The binder, a nanobody, covers a patch on a DUF1257 domain-containing protein from Pirellulaceae where a helix with an exposed phenylalanine lies beside an acidic loop leading into a strand. All structures here are modeled, so every effect on binding is a prediction and not a measurement.

Target sequence: MSHIVKIETQIRDINAVRHACRRLRLEPPNHGTFELYNSTETGWGVRFRDWKYPVVCKVESGEVAYDNYEGRWGDPNRLGEFFQSYAVEKAAIEARLQGYSSTEQLLEDGSIKLIIETGEGGYV

Starting nanobody: QVQLQESGGGLVQAGGSLRLSCAASGTTSLIMYMGWYRQAPGKERELVAGINNRGTTTYADSVKSRFTISRDNAKNTVYLQMNSLKPEDTAVYYCAAKNYIDPDKYYWGQGTQVTVSS

Numbering runs sequentially along each chain, without an antibody scheme. At the start, the binder's Leu30, Tyr100 and Ile101 gather around Phe83 on the target helix, while its Tyr33, Asn52 and Lys98 meet Asp109 in the target loop. Each design is made from, and compared with, the best one so far, called the parent.

## Design 1: Y100F

The CDR3 replacement Y100F is expected to hurt. The parent's Tyr100 rests against Gly80, Phe83 and Gln84 of the target helix. Phenylalanine lacks only the hydroxyl, yet the variant cannot be placed reliably. The hydroxyl may matter, though the contacts do not show why.

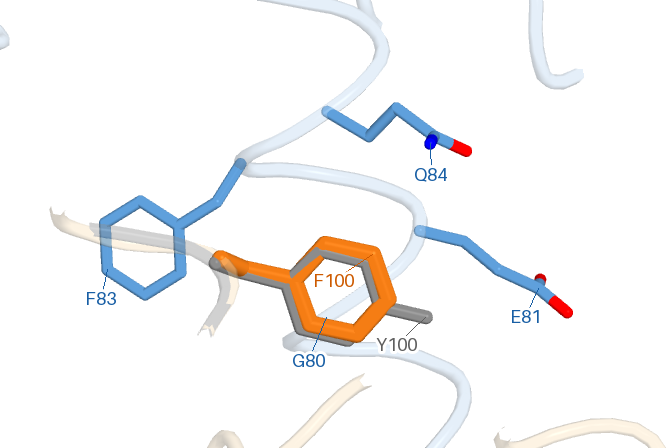
Y100F beside target Gly80, Phe83 and Gln84, with the old side chain gray, the new one orange and target residues blue. Dashes in these pictures mark polar contacts in a single prediction; some don't hold up in repeat predictions, and the text doesn't count them.

## Design 2: I101E

For I101E, also in CDR3, the predicted effect is negative. Ile101 makes a nonpolar contact with target Phe83, and with glutamate the binding geometry is uncertain. Burying a carboxylate against that ring is probably costly.

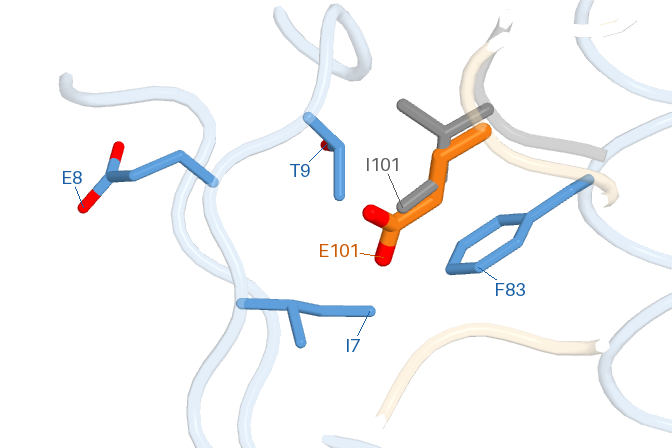
I101E laid onto the parent's pose, near target Ile7, Thr9 and Phe83.

## Design 3: M32R

In CDR1, M32R is expected to hurt. Met32 lies against target Gly110 and Ser111, at the start of the strand. Arginine yields no dependable complex, perhaps because its longer, charged side chain fits poorly so near the target backbone.

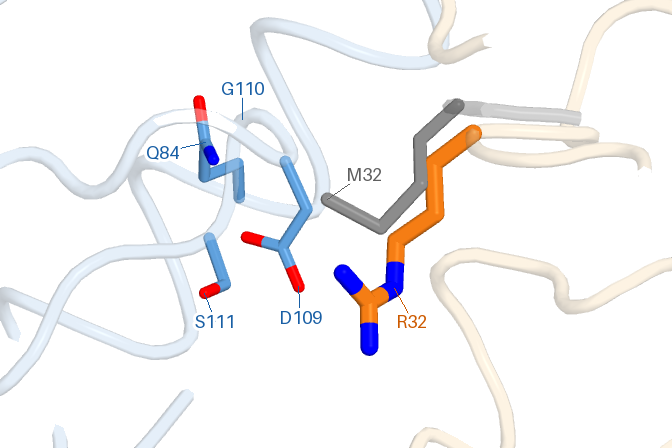
M32R beside target Asp109, Gly110 and Ser111.

## Design 4: N52Q

The CDR2 replacement N52Q is expected to help greatly. Asn52 touches only target Asp109, whereas Gln52 contacts Asp109 and Gly110 and hydrogen-bonds to the backbone of Glu108. The extra methylene seems to bring the amide within reach of the loop's main chain.

Nearby, binder Asn53 gains a hydrogen bond to target Asn77, and binder Arg54 gains contact with Asn77 and a salt bridge to target Asp75. This design becomes the parent.

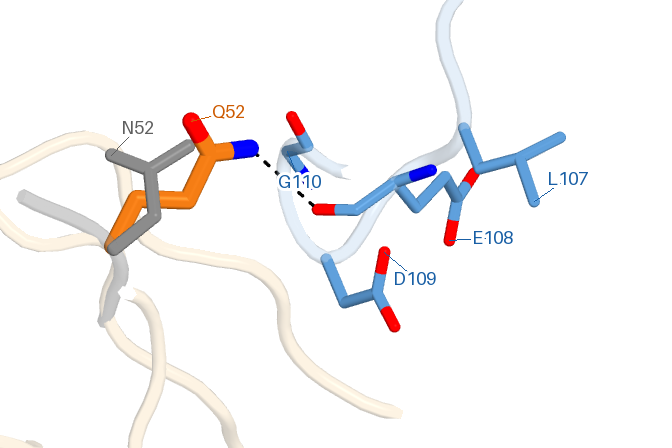
N52Q with target Glu108, Asp109 and Gly110.

## Design 5: M32I

M32I has a strongly negative predicted effect. Methionine's fit against target Gly110 and Ser111 gives way to an uncertain pose. Isoleucine is also hydrophobic, but it branches close to the backbone, which suggests that shape and flexibility count here.

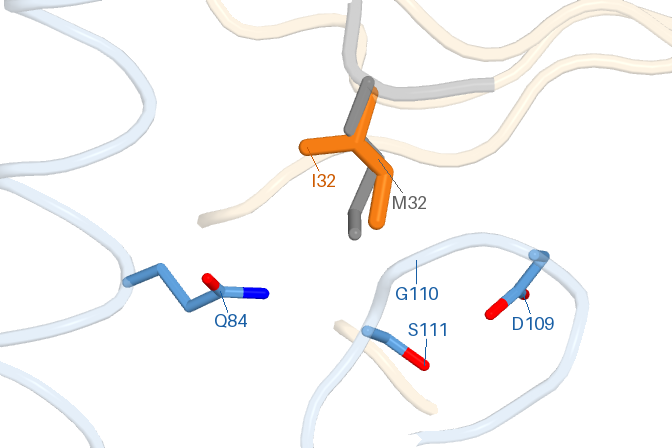
M32I near target Gln84, Gly110 and Ser111.

## Design 6: Y100T

Y100T is expected to hurt considerably. Threonine is probably too short to span target Gly80, Phe83 and Gln84 as the tyrosine ring does, and no trustworthy arrangement emerges. A glycine in a helix leaves a shallow opening that a broad side chain can cover.

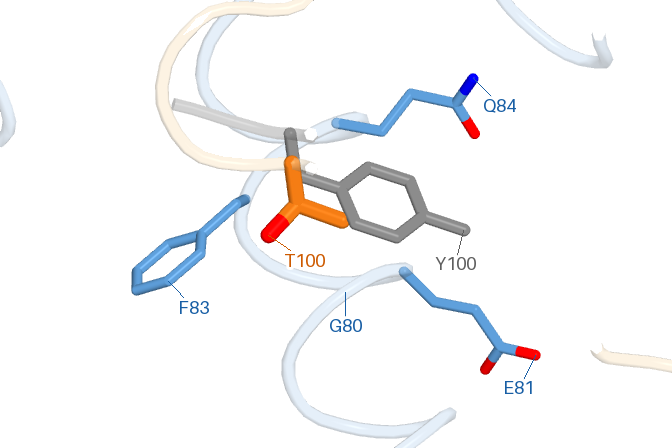
Y100T against target Gly80, Phe83 and Gln84.

## Design 7: Y33E

The predicted effect of Y33E, in CDR1, is strongly negative. Tyr33 leans on target Asp109, while the glutamate variant has no well-defined placement. Losing the ring and setting one negative charge beside another could both contribute.

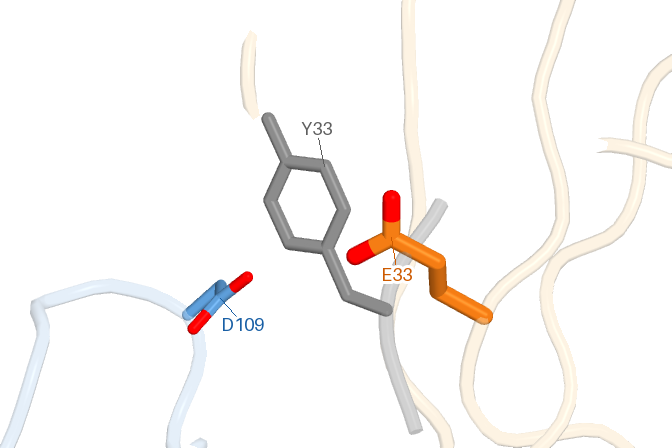
Y33E next to target Asp109.

## Design 8: N53S

N53S, in CDR2, is expected to make little difference. Serine keeps the hydrogen bond that Asn53 makes to target Asn77, so either small polar residue appears to serve. Binder Arg54 loses its salt bridge to target Asp75 at no evident net cost. The parent keeps Asn53.

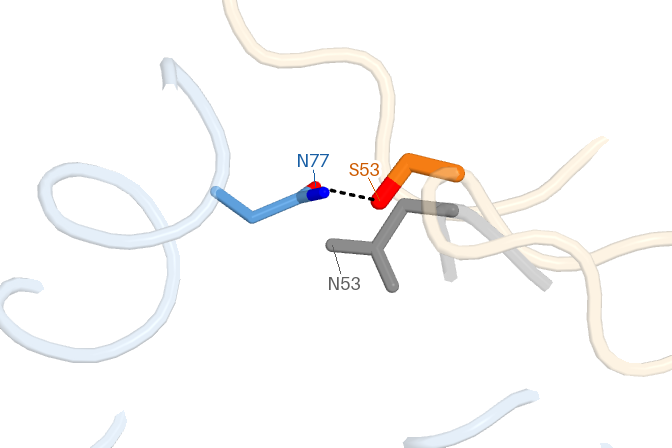
N53S next to target Asn77.

## Design 9: M32H

With M32H, the predicted effect is strongly negative. His32 still touches target Ser111 and adds a hydrogen bond to the backbone of Asp109, but gives up methionine's contact with Gly110. Binder Lys98 also stops packing against Asp109, and binder Arg54 loses its salt bridge to target Asp75. The new bond apparently cannot repay the disturbed packing.

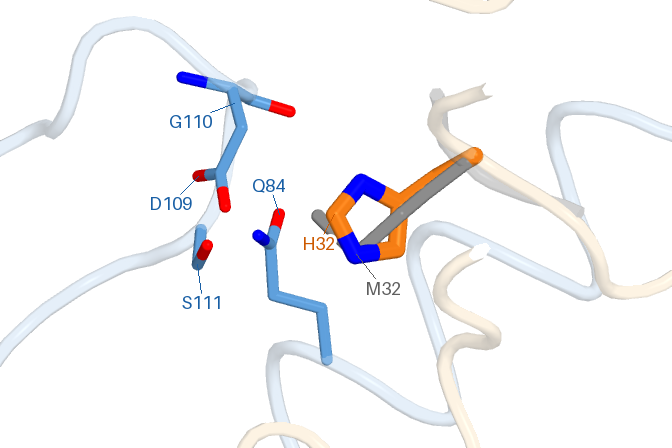
M32H with target Asp109, Gly110 and Ser111.

## Design 10: Y100R

Y100R is expected to hurt badly. Tyrosine's seat on target Gly80, Phe83 and Gln84 has no reliable counterpart in the variant. Arginine has length and a flat end, but its charge and flexibility may make it a poor substitute for an aromatic ring.

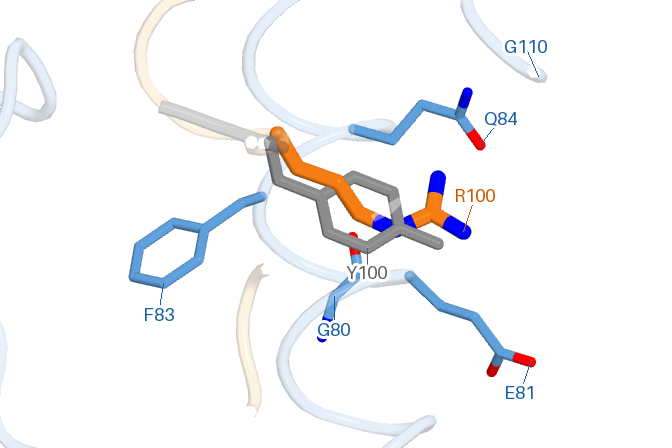
Y100R among target Gly80, Phe83, Gln84 and Gly110.

## Design 11: Y100Q

A large negative effect is predicted for Y100Q. The model does not settle on a binding mode, and a flexible polar amide probably cannot reproduce the broad surface that Tyr100 presents to the target helix.

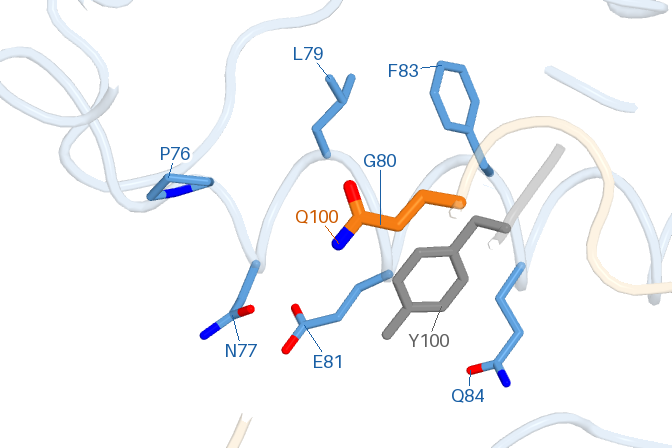
Y100Q with target Asn77, Leu79, Gly80, Phe83 and Gln84.

## Design 12: Y100W

Y100W is expected to hurt. Tryptophan touches target Gly80, Phe83 and Gln84 just as tyrosine does, so the contacts do not explain the loss. Both aromatic replacements cost less against their respective parents than the nonaromatic ones, suggesting that the site prefers a ring, and tyrosine's most of all.

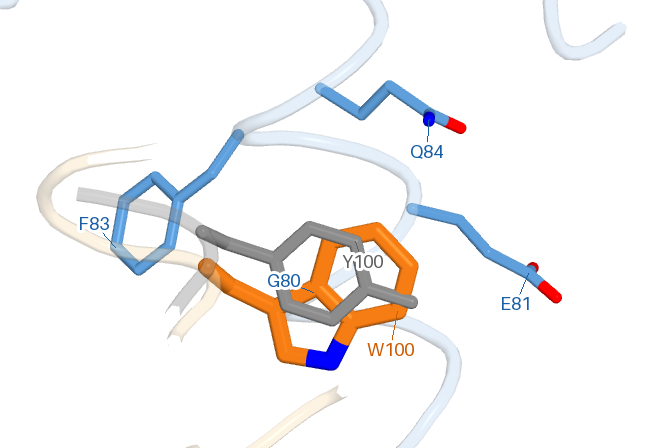
Y100W beside target Gly80, Phe83 and Gln84.

## Design 13: N53Y

For N53Y, the predicted effect is large and negative. Asn53 hydrogen-bonds to target Asn77, but with tyrosine the binder's position is in doubt. Since serine is tolerated, the bulk of the ring is a plausible cause.

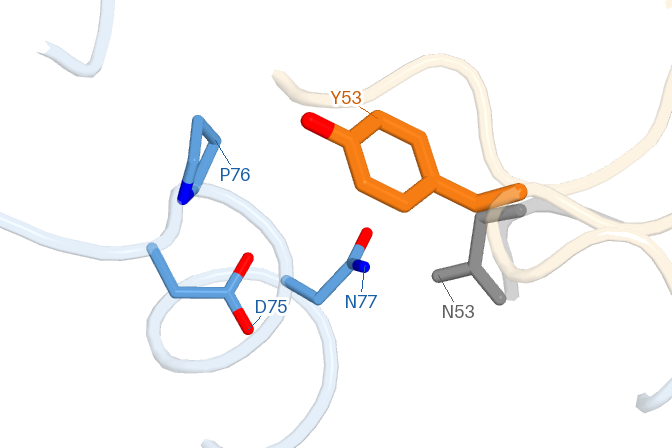
N53Y laid onto the parent's pose, near target Asp75, Pro76 and Asn77.

## Design 14: S29I

The CDR1 replacement S29I is expected to hurt substantially. Ser29 hydrogen-bonds to target Tyr66, and the variant lacks a convincing pose. Isoleucine's side chain cannot make that bond and needs more room, and either could be responsible.

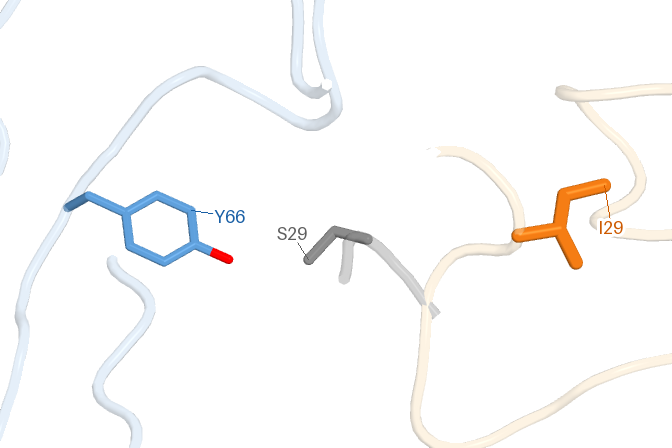
S29I laid onto the parent's pose, beside target Tyr66.

## Design 15: L30N

L30N, also in CDR1, carries a strongly negative predicted effect. Leu30 nestles against target Leu79 and Phe83, whereas asparagine leaves the complex poorly defined. The two side chains are roughly similar in shape, which points to polarity as the problem on this hydrophobic patch.

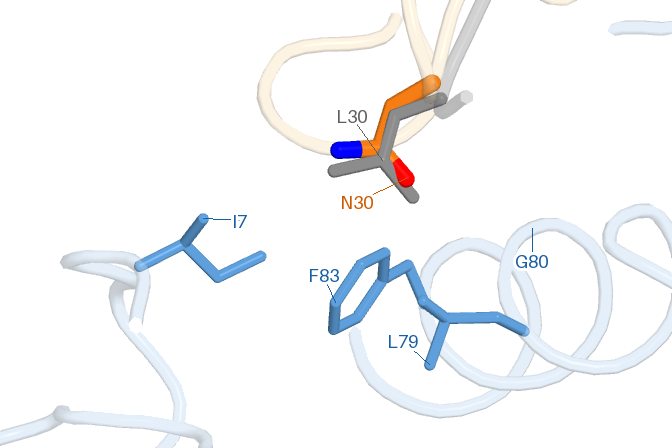
L30N among target Ile7, Leu79, Gly80 and Phe83.

## Design 16: Y33L

Y33L is expected to hurt a great deal. Tyrosine's contact with target Asp109 gives way to an unreliable placement. Because neutral leucine fares poorly as well as glutamate, charge repulsion is unlikely to be the whole story, and the flat ring or its hydroxyl probably matters.

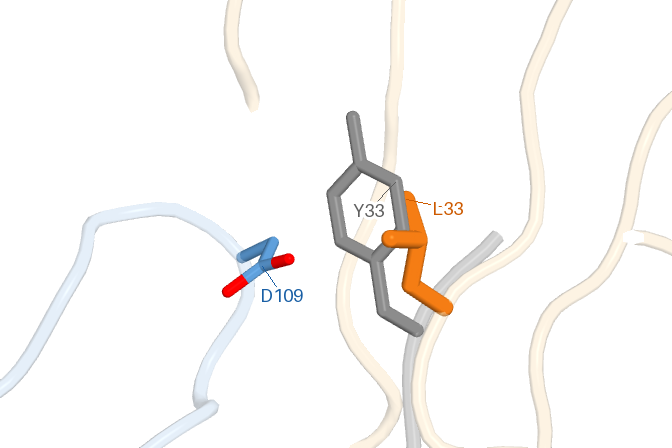
Y33L beside target Asp109.

## Design 17: M32S

The predicted effect of M32S is strongly negative. Serine probably cannot reach across target Gly110 and Ser111 as methionine does, and no clear pose results. Taken with arginine, isoleucine and histidine, this suggests a need for a long, unbranched, nonpolar side chain.

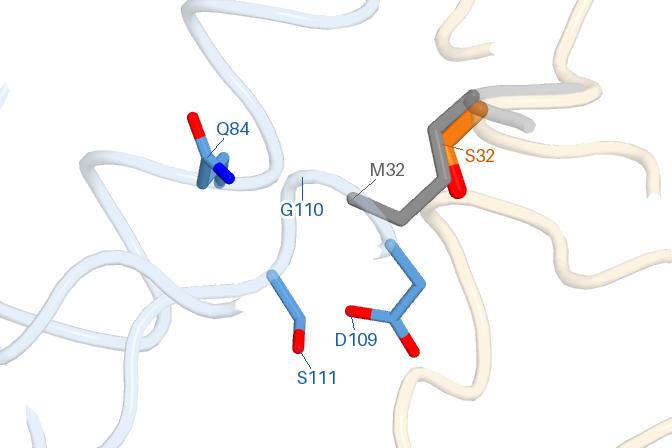
M32S near target Asp109, Gly110 and Ser111.

## Design 18: I101F

I101F is expected to help. Where Ile101 touches only target Phe83, Phe101 also reaches Tyr86 on the helix and Thr9, Gln10 and Ile11 in a neighboring loop. The larger ring appears to fill space between helix and loop, and binder Lys98 gains a hydrogen bond to target Ser111.

These gains seem to outweigh the contacts lost by binder Leu30, Asn53 and Arg54, with target Leu79, Asn77 and Asp75 respectively. The replacement is kept.

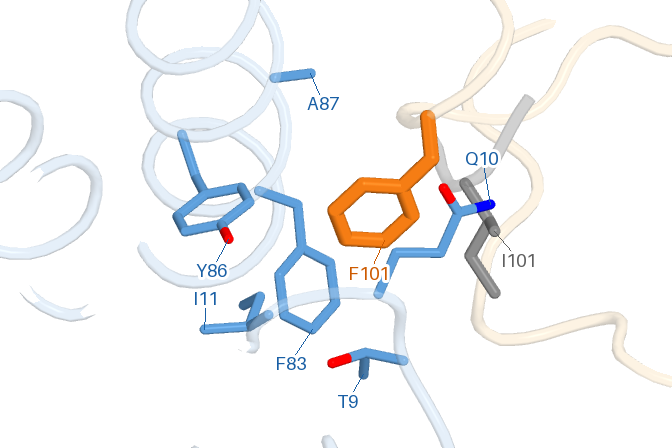
I101F with the parent laid onto the new pose, among target Thr9, Gln10, Ile11, Phe83 and Tyr86.

## What the predictions favor

The best design overall combines N52Q and I101F, and is predicted to bind far better than the starting nanobody.

Final sequence: QVQLQESGGGLVQAGGSLRLSCAASGTTSLIMYMGWYRQAPGKERELVAGIQNRGTTTYADSVKSRFTISRDNAKNTVYLQMNSLKPEDTAVYYCAAKNYFDPDKYYWGQGTQVTVSS

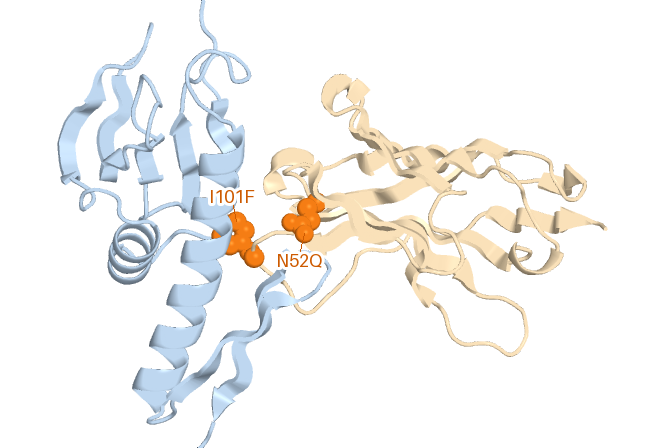
The whole final complex, with the target pale blue, the binder pale orange and the side chains from N52Q and I101F as orange spheres.

Around target Phe83, the predictions favor hydrophobic and aromatic cover from the binder: Leu30 against the ring, Tyr100 along the helix, and Phe101 extending to the adjacent loop. Around target Asp109, they favor the binder's flexible Met32, aromatic Tyr33 and the longer amide of Gln52. In the final model, binder Lys98 forms a salt bridge and Tyr106 a hydrogen bond with that aspartate, though neither position is tested by replacement.

Small polar residues suit binder positions 29 and 53, but the polar contacts shift between models. In the final one, binder Ser29 rests on target Ile7, Arg54 pairs with target Glu81, and Gln52 keeps its packing without the backbone hydrogen bond.

The predictions argue against charge at binder position 101, a polar amide at 30, bulk at 29 or 53, and giving up Met32, Tyr33 or Tyr100, even for a residue that looks chemically similar.